Client: The target is a reprolysin-like protein of metallopeptidase family M12B, possibly a single domain: MITKYDPKIYPLKLYVAVGDDQWGKIYRKFTQHNHDPIDIYKDEIKGCDGMTILVREKSTNNLGVLIWLSNDGIGVKTIAHESAHFVCNVFDYCDIAMGYQNGQDEHFAYLLGWCVECVMDSVTKYLKNNNYED

The starting design is a 91-residue minibinder: GEVLLKKKVNGFDAELVKTGDKYTFIVIYPKASEESLEAALDLMINLMLDVQNDPGASEELKKAAKRIIKLLSLGENVEIDKENRIVTVRI

Folding the sequences together gives this model.
Amino acid sequence: MITKYDPKIYPLKLYVAVGDDQWGKIYRKFTQHNHDPIDIYKDEIKGCDGMTILVREKSTNNLGVLIWLSNDGIGVKTIAHESAHFVCNVFDYCDIAMGYQNGQDEHFAYLLGWCVECVMDSVTKYLKNNNYED
Amino acid sequence: GEVLLKKKVNGFDAELVKTGDKYTFIVIYPKASEESLEAALDLMINLMLDVQNDPGASEELKKAAKRIIKLLSLGENVEIDKENRIVTVRI
């Protein structure tokens, strides 16, 4: 299951895909940002806990960022890592500057927190669908 | 024809057959529903990605798998028989 989230004030959507078996769906629903077919094969996926890539949704032509988590990649370290990449992709696309002092990082921190919440929502849905309580 | 892959995954029956220089990839899906058909198309790509990750697969087979993935992602050369619940890709 791939879930779409809208950060509202930023022009990129967030897509979250959880599970090793989601790549078939990713290939069918998205292109690269330049409309070329997704071209992420074997070595790029194998052994990878998570991935953050710029994509375009075929059905809407929306530009966005896809976060994928492998089954082994479900965890706070990977979620934080990929969420940071999401924010960096948004800021790079929007030409948004940030700094380190005097609140110059607050917009980064807020968007990062939002992204982590979205990814956790997707992880929660995934775990419920797989009967995690057993 | 030579059977290169034969799998049963969650009620889906998948088979890849080579006859001469041609490949036929078939999935039979378990339910007459759009959800089951979509899952079959997703599964076909996942199985071809597994072929590409298989160190025992020949370069010729990996090249065929890459071509099948591209066709499935574009929706080209994909034959869907909803009555018999069969998806076929030929290259």

Where do they meet?

Consultant: Binder helices 1 and 2 lie across a patch of target helices and loops. On helix 1, E38 and D42 form salt bridges with target R28, and D42 also pairs with target K25. Binder L41 rests against target R28, while N46 hydrogen-bonds to the target backbone at D21 and G24. Binder I45, L49, I69 and S73 surround target Y27, and binder Q52 and K66 meet target Y41. All structures here are modeled, and every verdict on binding is a prediction drawn from them, not a measurement.

Client: What happens in the first trial, with I69L and I91M?

Consultant: Computed binding goes down sharply. Binder I69, on helix 2, normally touches target Y27, while I91, on strand 5, has no lasting target contact. The variant cannot be placed reliably on the target, and neither swap can be singled out from this trial.

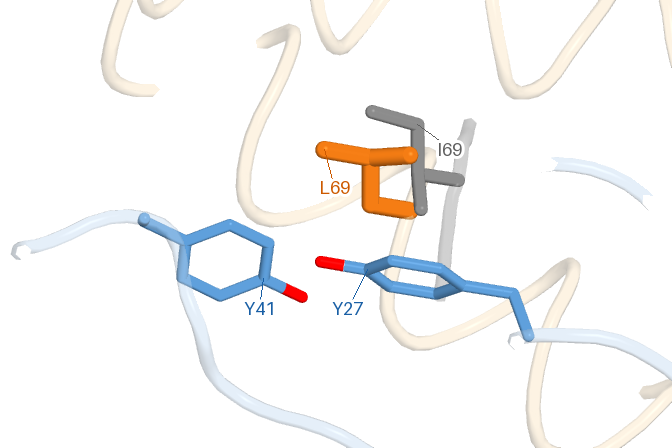
I69L near target Y27 and Y41, with the old side chain gray, the new one orange and target residues blue. Each close-up shows one of several predicted models, with close polar atoms joined by dashes; a bond that most other predictions lack is treated as absent in the text.

Client: How about N46D with K66E?

Consultant: The calculation disfavors the pair. Binder D46 keeps the hydrogen bond to target G24 but loses the one to D21, perhaps because aspartate lacks asparagine's donor group. Binder E66 gives up lysine's contact with target Y41, and S73 slips off target Y27. Either swap could be responsible.

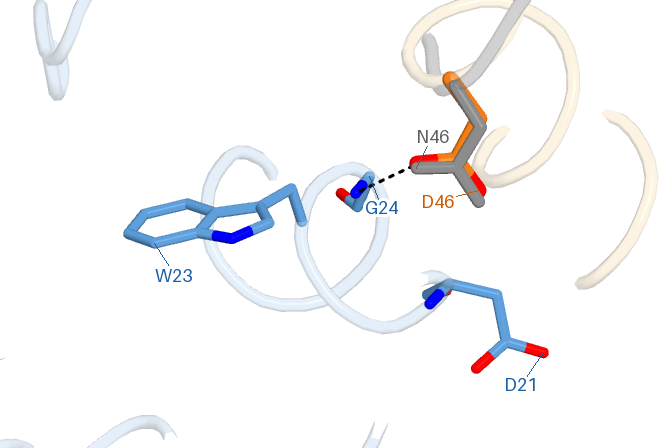
N46D beside target D21, W23 and G24.

Client: And L49M with N53Q, both on helix 1?

Consultant: Computed binding goes down. Binder M49 reaches beyond target Y27 to W23, Y41 and K42, and binder Q53 touches target K46 as well as K42. The longer side chains touch more of the target, so the contacts don't explain the loss.

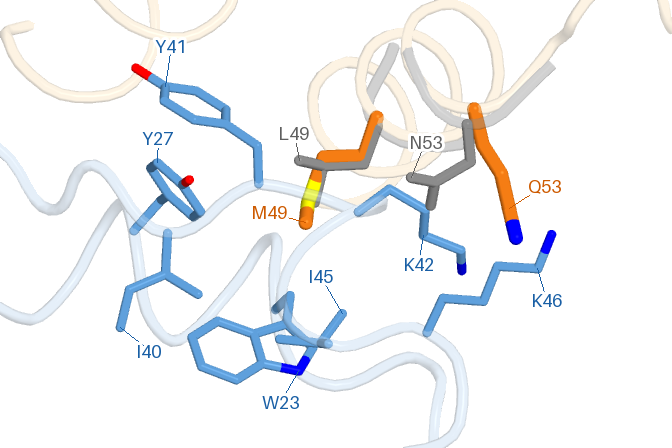
L49M and N53Q among target W23, Y27, Y41, K42 and K46.

Client: What do N46V and L49P do?

Consultant: They are strongly disfavored by the calculation, and no dependable complex emerges. Valine cannot make N46's side-chain hydrogen bonds, and proline may distort helix 1 just where L49 meets target Y27.

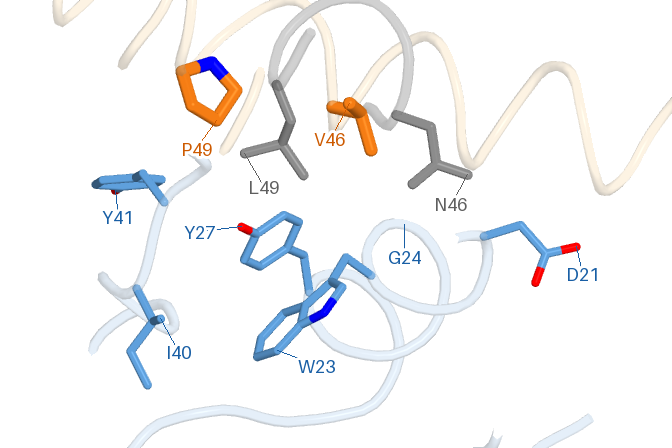
N46V and L49P near target D21, G24 and Y27.

Client: What about I69L alone?

Consultant: Computed binding falls steeply, again without a trustworthy placement, so this swap does harm even without I91M. Leucine is as hydrophobic as isoleucine but branches differently, which suggests that shape matters beside target Y27.

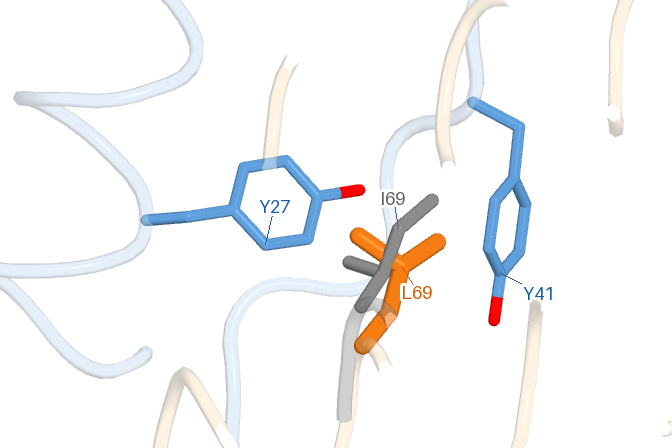
I69L beside target Y27 and Y41.

Client: How do N53D and S58P fare?

Consultant: Computed binding goes up, and this design replaces the start as the current lead. Binder D53 keeps the contact with target K42 and adds a salt bridge to target K46, although binder E38 loses a backbone hydrogen bond to target R28. The new charge pair is a plausible cause. Binder position 58 has no stable target contact either way, but proline might help by stiffening its loop.

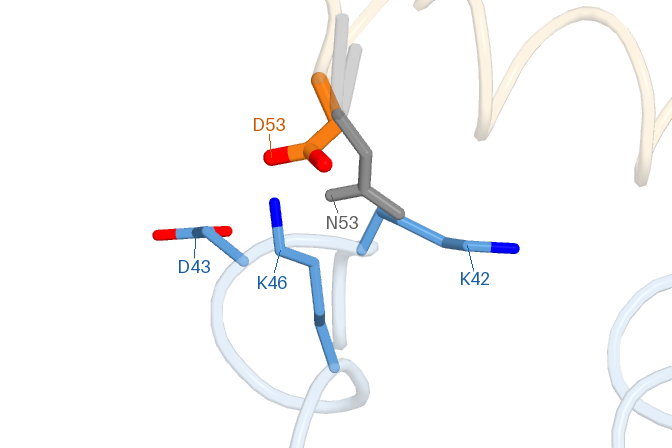
N53D with target K42, D43 and K46.

Client: On that lead, what comes of L49M with S73Y?

Consultant: A large drop in computed binding. In the lead, binder L49 lies against target Y27 and Y41, and S73 on helix 2 makes a backbone hydrogen bond to target K58. Tyrosine may be too bulky there, but the variant's placement is uncertain and L49M may share the blame.

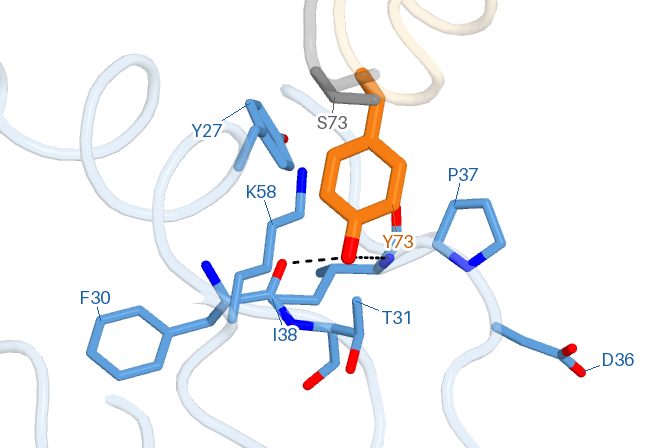
S73Y near target Y27, F30, P37 and K58.

Client: And I69P with S73P?

Consultant: The calculation heavily disfavors them and settles on no reliable arrangement. Proline lacks the backbone NH that a helix needs, so these swaps probably disrupt the stretch of helix 2 facing target Y27 and K58.

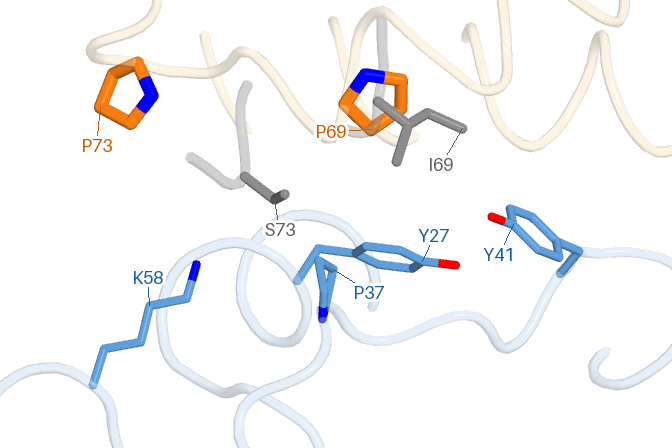
I69P and S73P, overlaid on the earlier design's pose, near target Y27, P37, Y41 and K58.

Client: What about E38Q with L49Y?

Consultant: Computed binding goes far down, leaving no credible complex to inspect. Glutamine removes the charge that binder E38 pairs with target R28, and a ring at binder position 49 may crowd target Y27 and Y41.

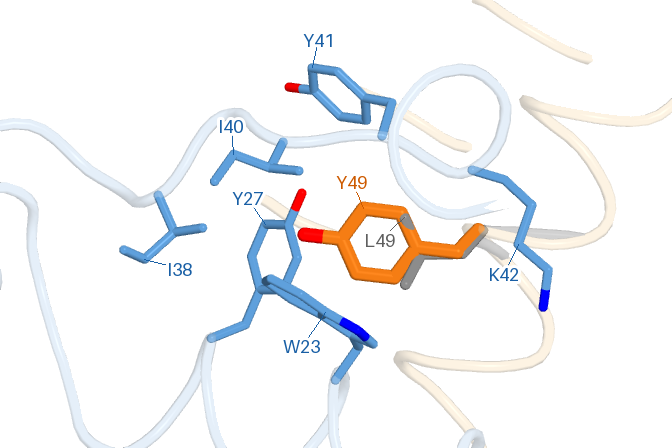
L49Y, overlaid on the earlier design's pose, near target W23, Y27 and Y41.

Client: And E38Q with L49E?

Consultant: This pair is also strongly disfavored by the calculation, with its placement unresolved. Putting a carboxylate against the target's aromatic rings is probably costly. Both trials include E38Q, though, so neither isolates position 49.

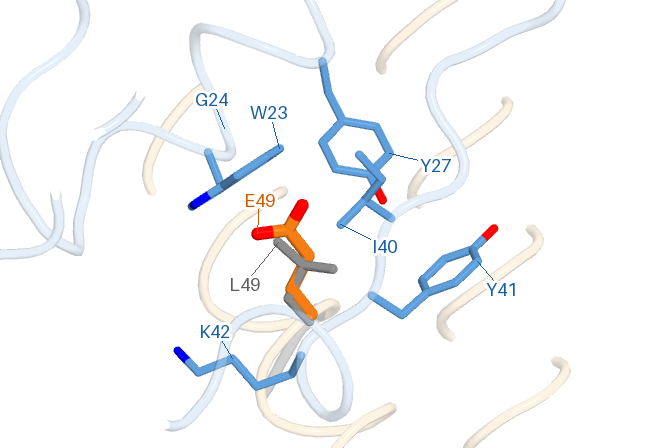
L49E, overlaid on the earlier design's pose, near target Y27, Y41 and K42.

Client: What does I69L do in the current lead?

Consultant: Computed binding goes down. Binder L69 touches target Y41 as well as Y27, and helix 2 gains contact with target P37. On helix 1, however, D42 loses its salt bridge to target K25, I45 its contact with target R28, and N46 its hydrogen bond to target D21. Leucine seems to shift how the whole binder sits.

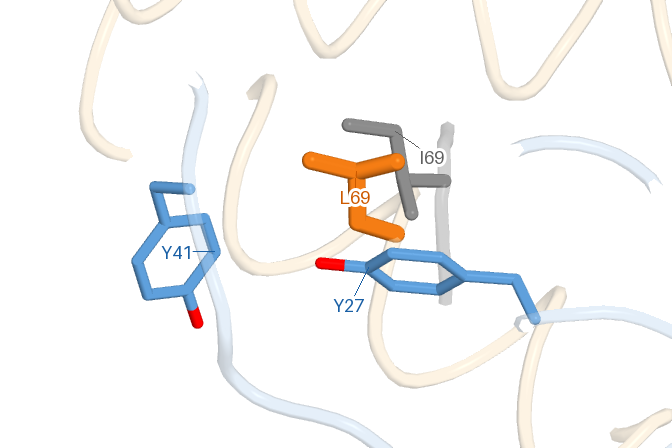
I69L against target Y27 and Y41.

Client: How about L41W and Q52L on helix 1?

Consultant: Computed binding drops a long way. Binder W41 still meets target R28, and L52 still meets target Y41, but the salt bridges from binder D42 to target K25 and binder D53 to target K46 disappear. One or both swaps may nudge the helix away from those partners.

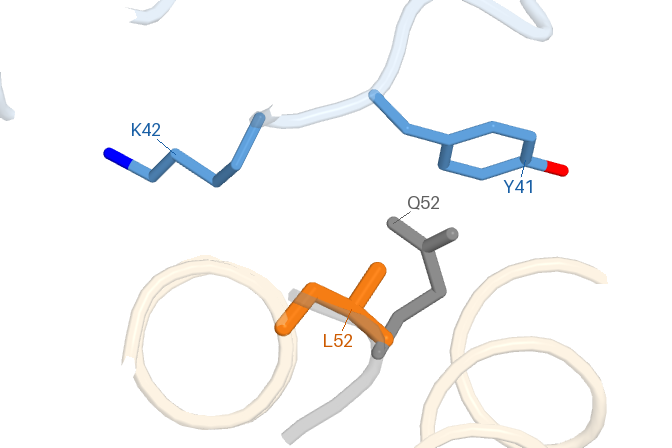
Q52L beside target Y41 and K42.

Client: And K66I with I91M?

Consultant: The calculation favors them, and both join the current lead. Binder I66 touches target Y41 as lysine did, while M91 makes no lasting target contact. Elsewhere, binder Q52 gains a hydrogen bond to the backbone of target K42, D53 settles against target K46, and L74 meets target P37. The fit appears closer, but neither swap can claim it alone.

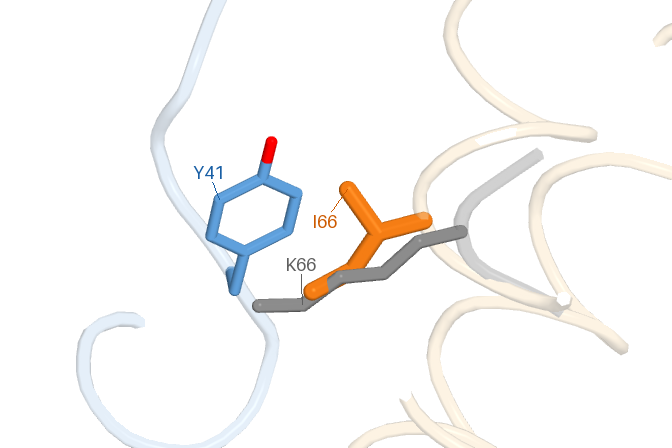
K66I beside target Y41.

Client: What does S73I do by itself?

Consultant: It sends computed binding sharply down. In this lead, binder S73 hydrogen-bonds to target K58 and the backbone of target Y27. Isoleucine only leans on Y27, and binder L49 and I66 lose touch with target Y41. The spot seems to suit a small hydroxyl side chain.

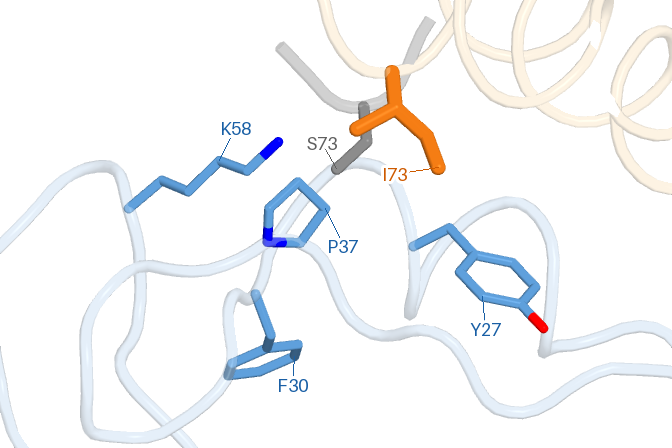
S73I among target Y27, F30, P37 and K58.

Client: What about I66K with N77D?

Consultant: Computed binding is essentially unchanged, so the current lead stays. Binder K66 touches target Y41 just as I66 does, and loop position 77 has no regular target contact before or after. Unless the swaps offset each other, isoleucine at 66 is not essential.

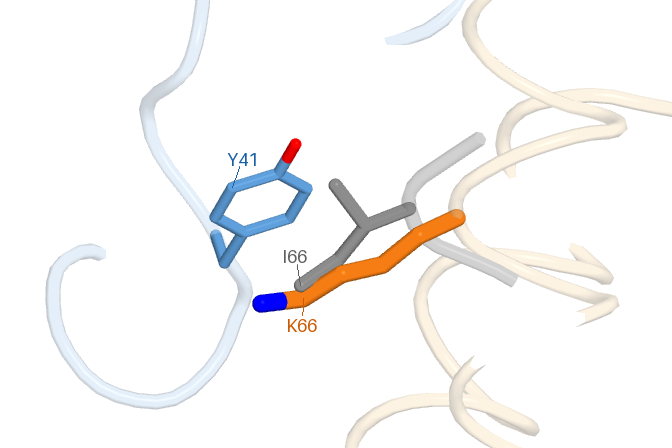
I66K next to target Y41.

Client: And D50E with L72D?

Consultant: The calculation disfavors them by a wide margin. Binder E50 on helix 1 preserves D50's salt bridge to target K42. On helix 2, L72 only grazes target R28, whereas D72 pairs with target K58. Meanwhile binder S73 loses its backbone-mediated bonds with target Y27 and K58, so the new salt bridge may displace something more valuable.

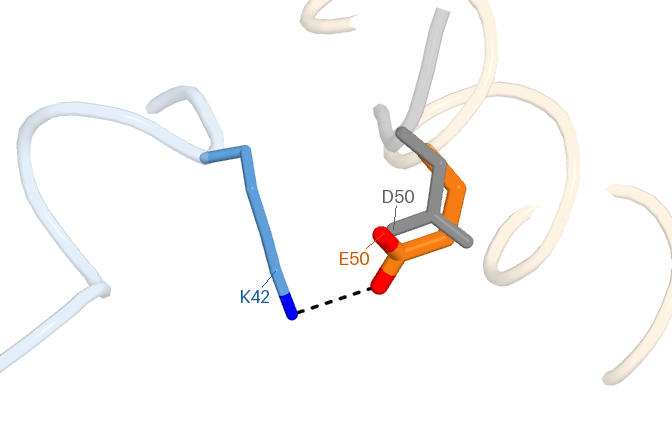
D50E beside target K42.

Client: What happens with D53N and P58S?

Consultant: Computed binding falls markedly. Binder N53 still touches target K42 and K46 but cannot form the salt bridge, while binder position 58 stays out of the interface. This supports a role for the charge at 53, although the two positions again change together.

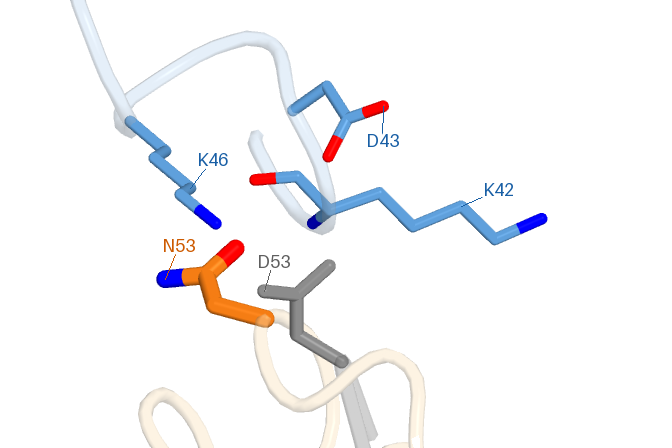
D53N with target K42, D43 and K46.

Client: How do L49V and Q52I fare?

Consultant: They are strongly disfavored by the calculation, which finds no convincing placement. Valine may be too short to match L49's reach to target Y27, Y41 and K42. Isoleucine lacks the amide with which Q52 bonds to target D43 and the K42 backbone.

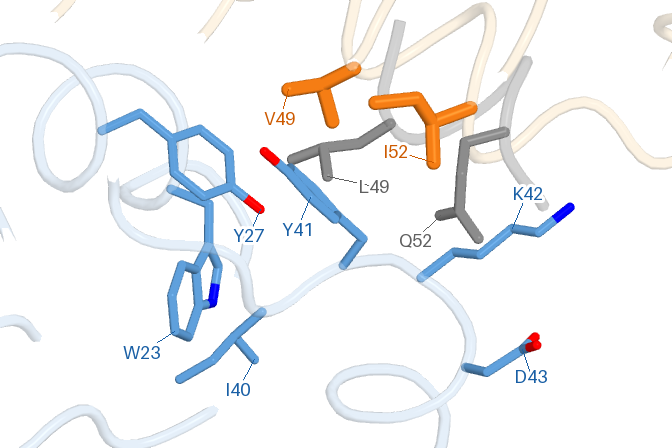
L49V and Q52I near target Y27, Y41, K42 and D43.

Client: And I45A, on binder helix 1?

Consultant: Computed binding goes up, making this the current lead. The isoleucine touches target G24, Y27 and R28, while alanine keeps only Y27. In exchange, binder L49 reaches target W23 and the target's own I45, and binder E38 rests against target R28. The smaller side chain probably lets the helix sit closer.

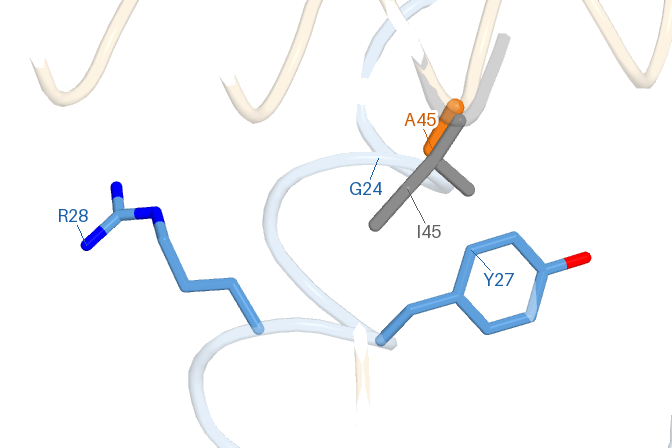
Binder I45A beside target G24, Y27 and R28.

Client: Which design is best overall?

Consultant: That one, with computed binding far above the start. It carries I45A, N53D, S58P, K66I and I91M: GEVLLKKKVNGFDAELVKTGDKYTFIVIYPKASEESLEAALDLMANLMLDVQDDPGAPEELKKAAIRIIKLLSLGENVEIDKENRIVTVRM

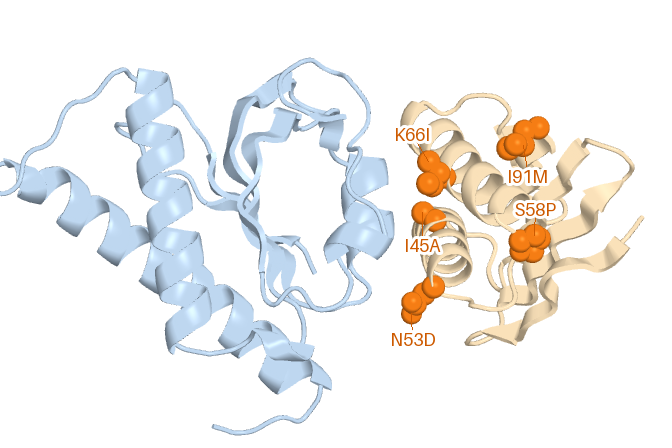
The final complex, with the target pale blue, the binder pale orange and side chains that differ from the start as orange spheres.

Client: So what does this target want from a binder?

Consultant: The predictions favor a closely fitted nonpolar center around target Y27 and Y41, with a small alanine at binder position 45, leucine at 49 and isoleucine rather than leucine at 69. Around it, they favor acidic binder residues facing basic ones: E38 and D42 toward target R28, and D53 toward target K46. Binder N46, Q52 and the small S73 supply hydrogen bonds to the target backbone, while position 66 appears to accept lysine or isoleucine.

They disfavor prolines in the contact helices, bulk at 73, and swaps that gain local contact at the expense of existing polar bonds. The evidence is cleanest at binder positions 45, 69 and 73, since the others change only in pairs.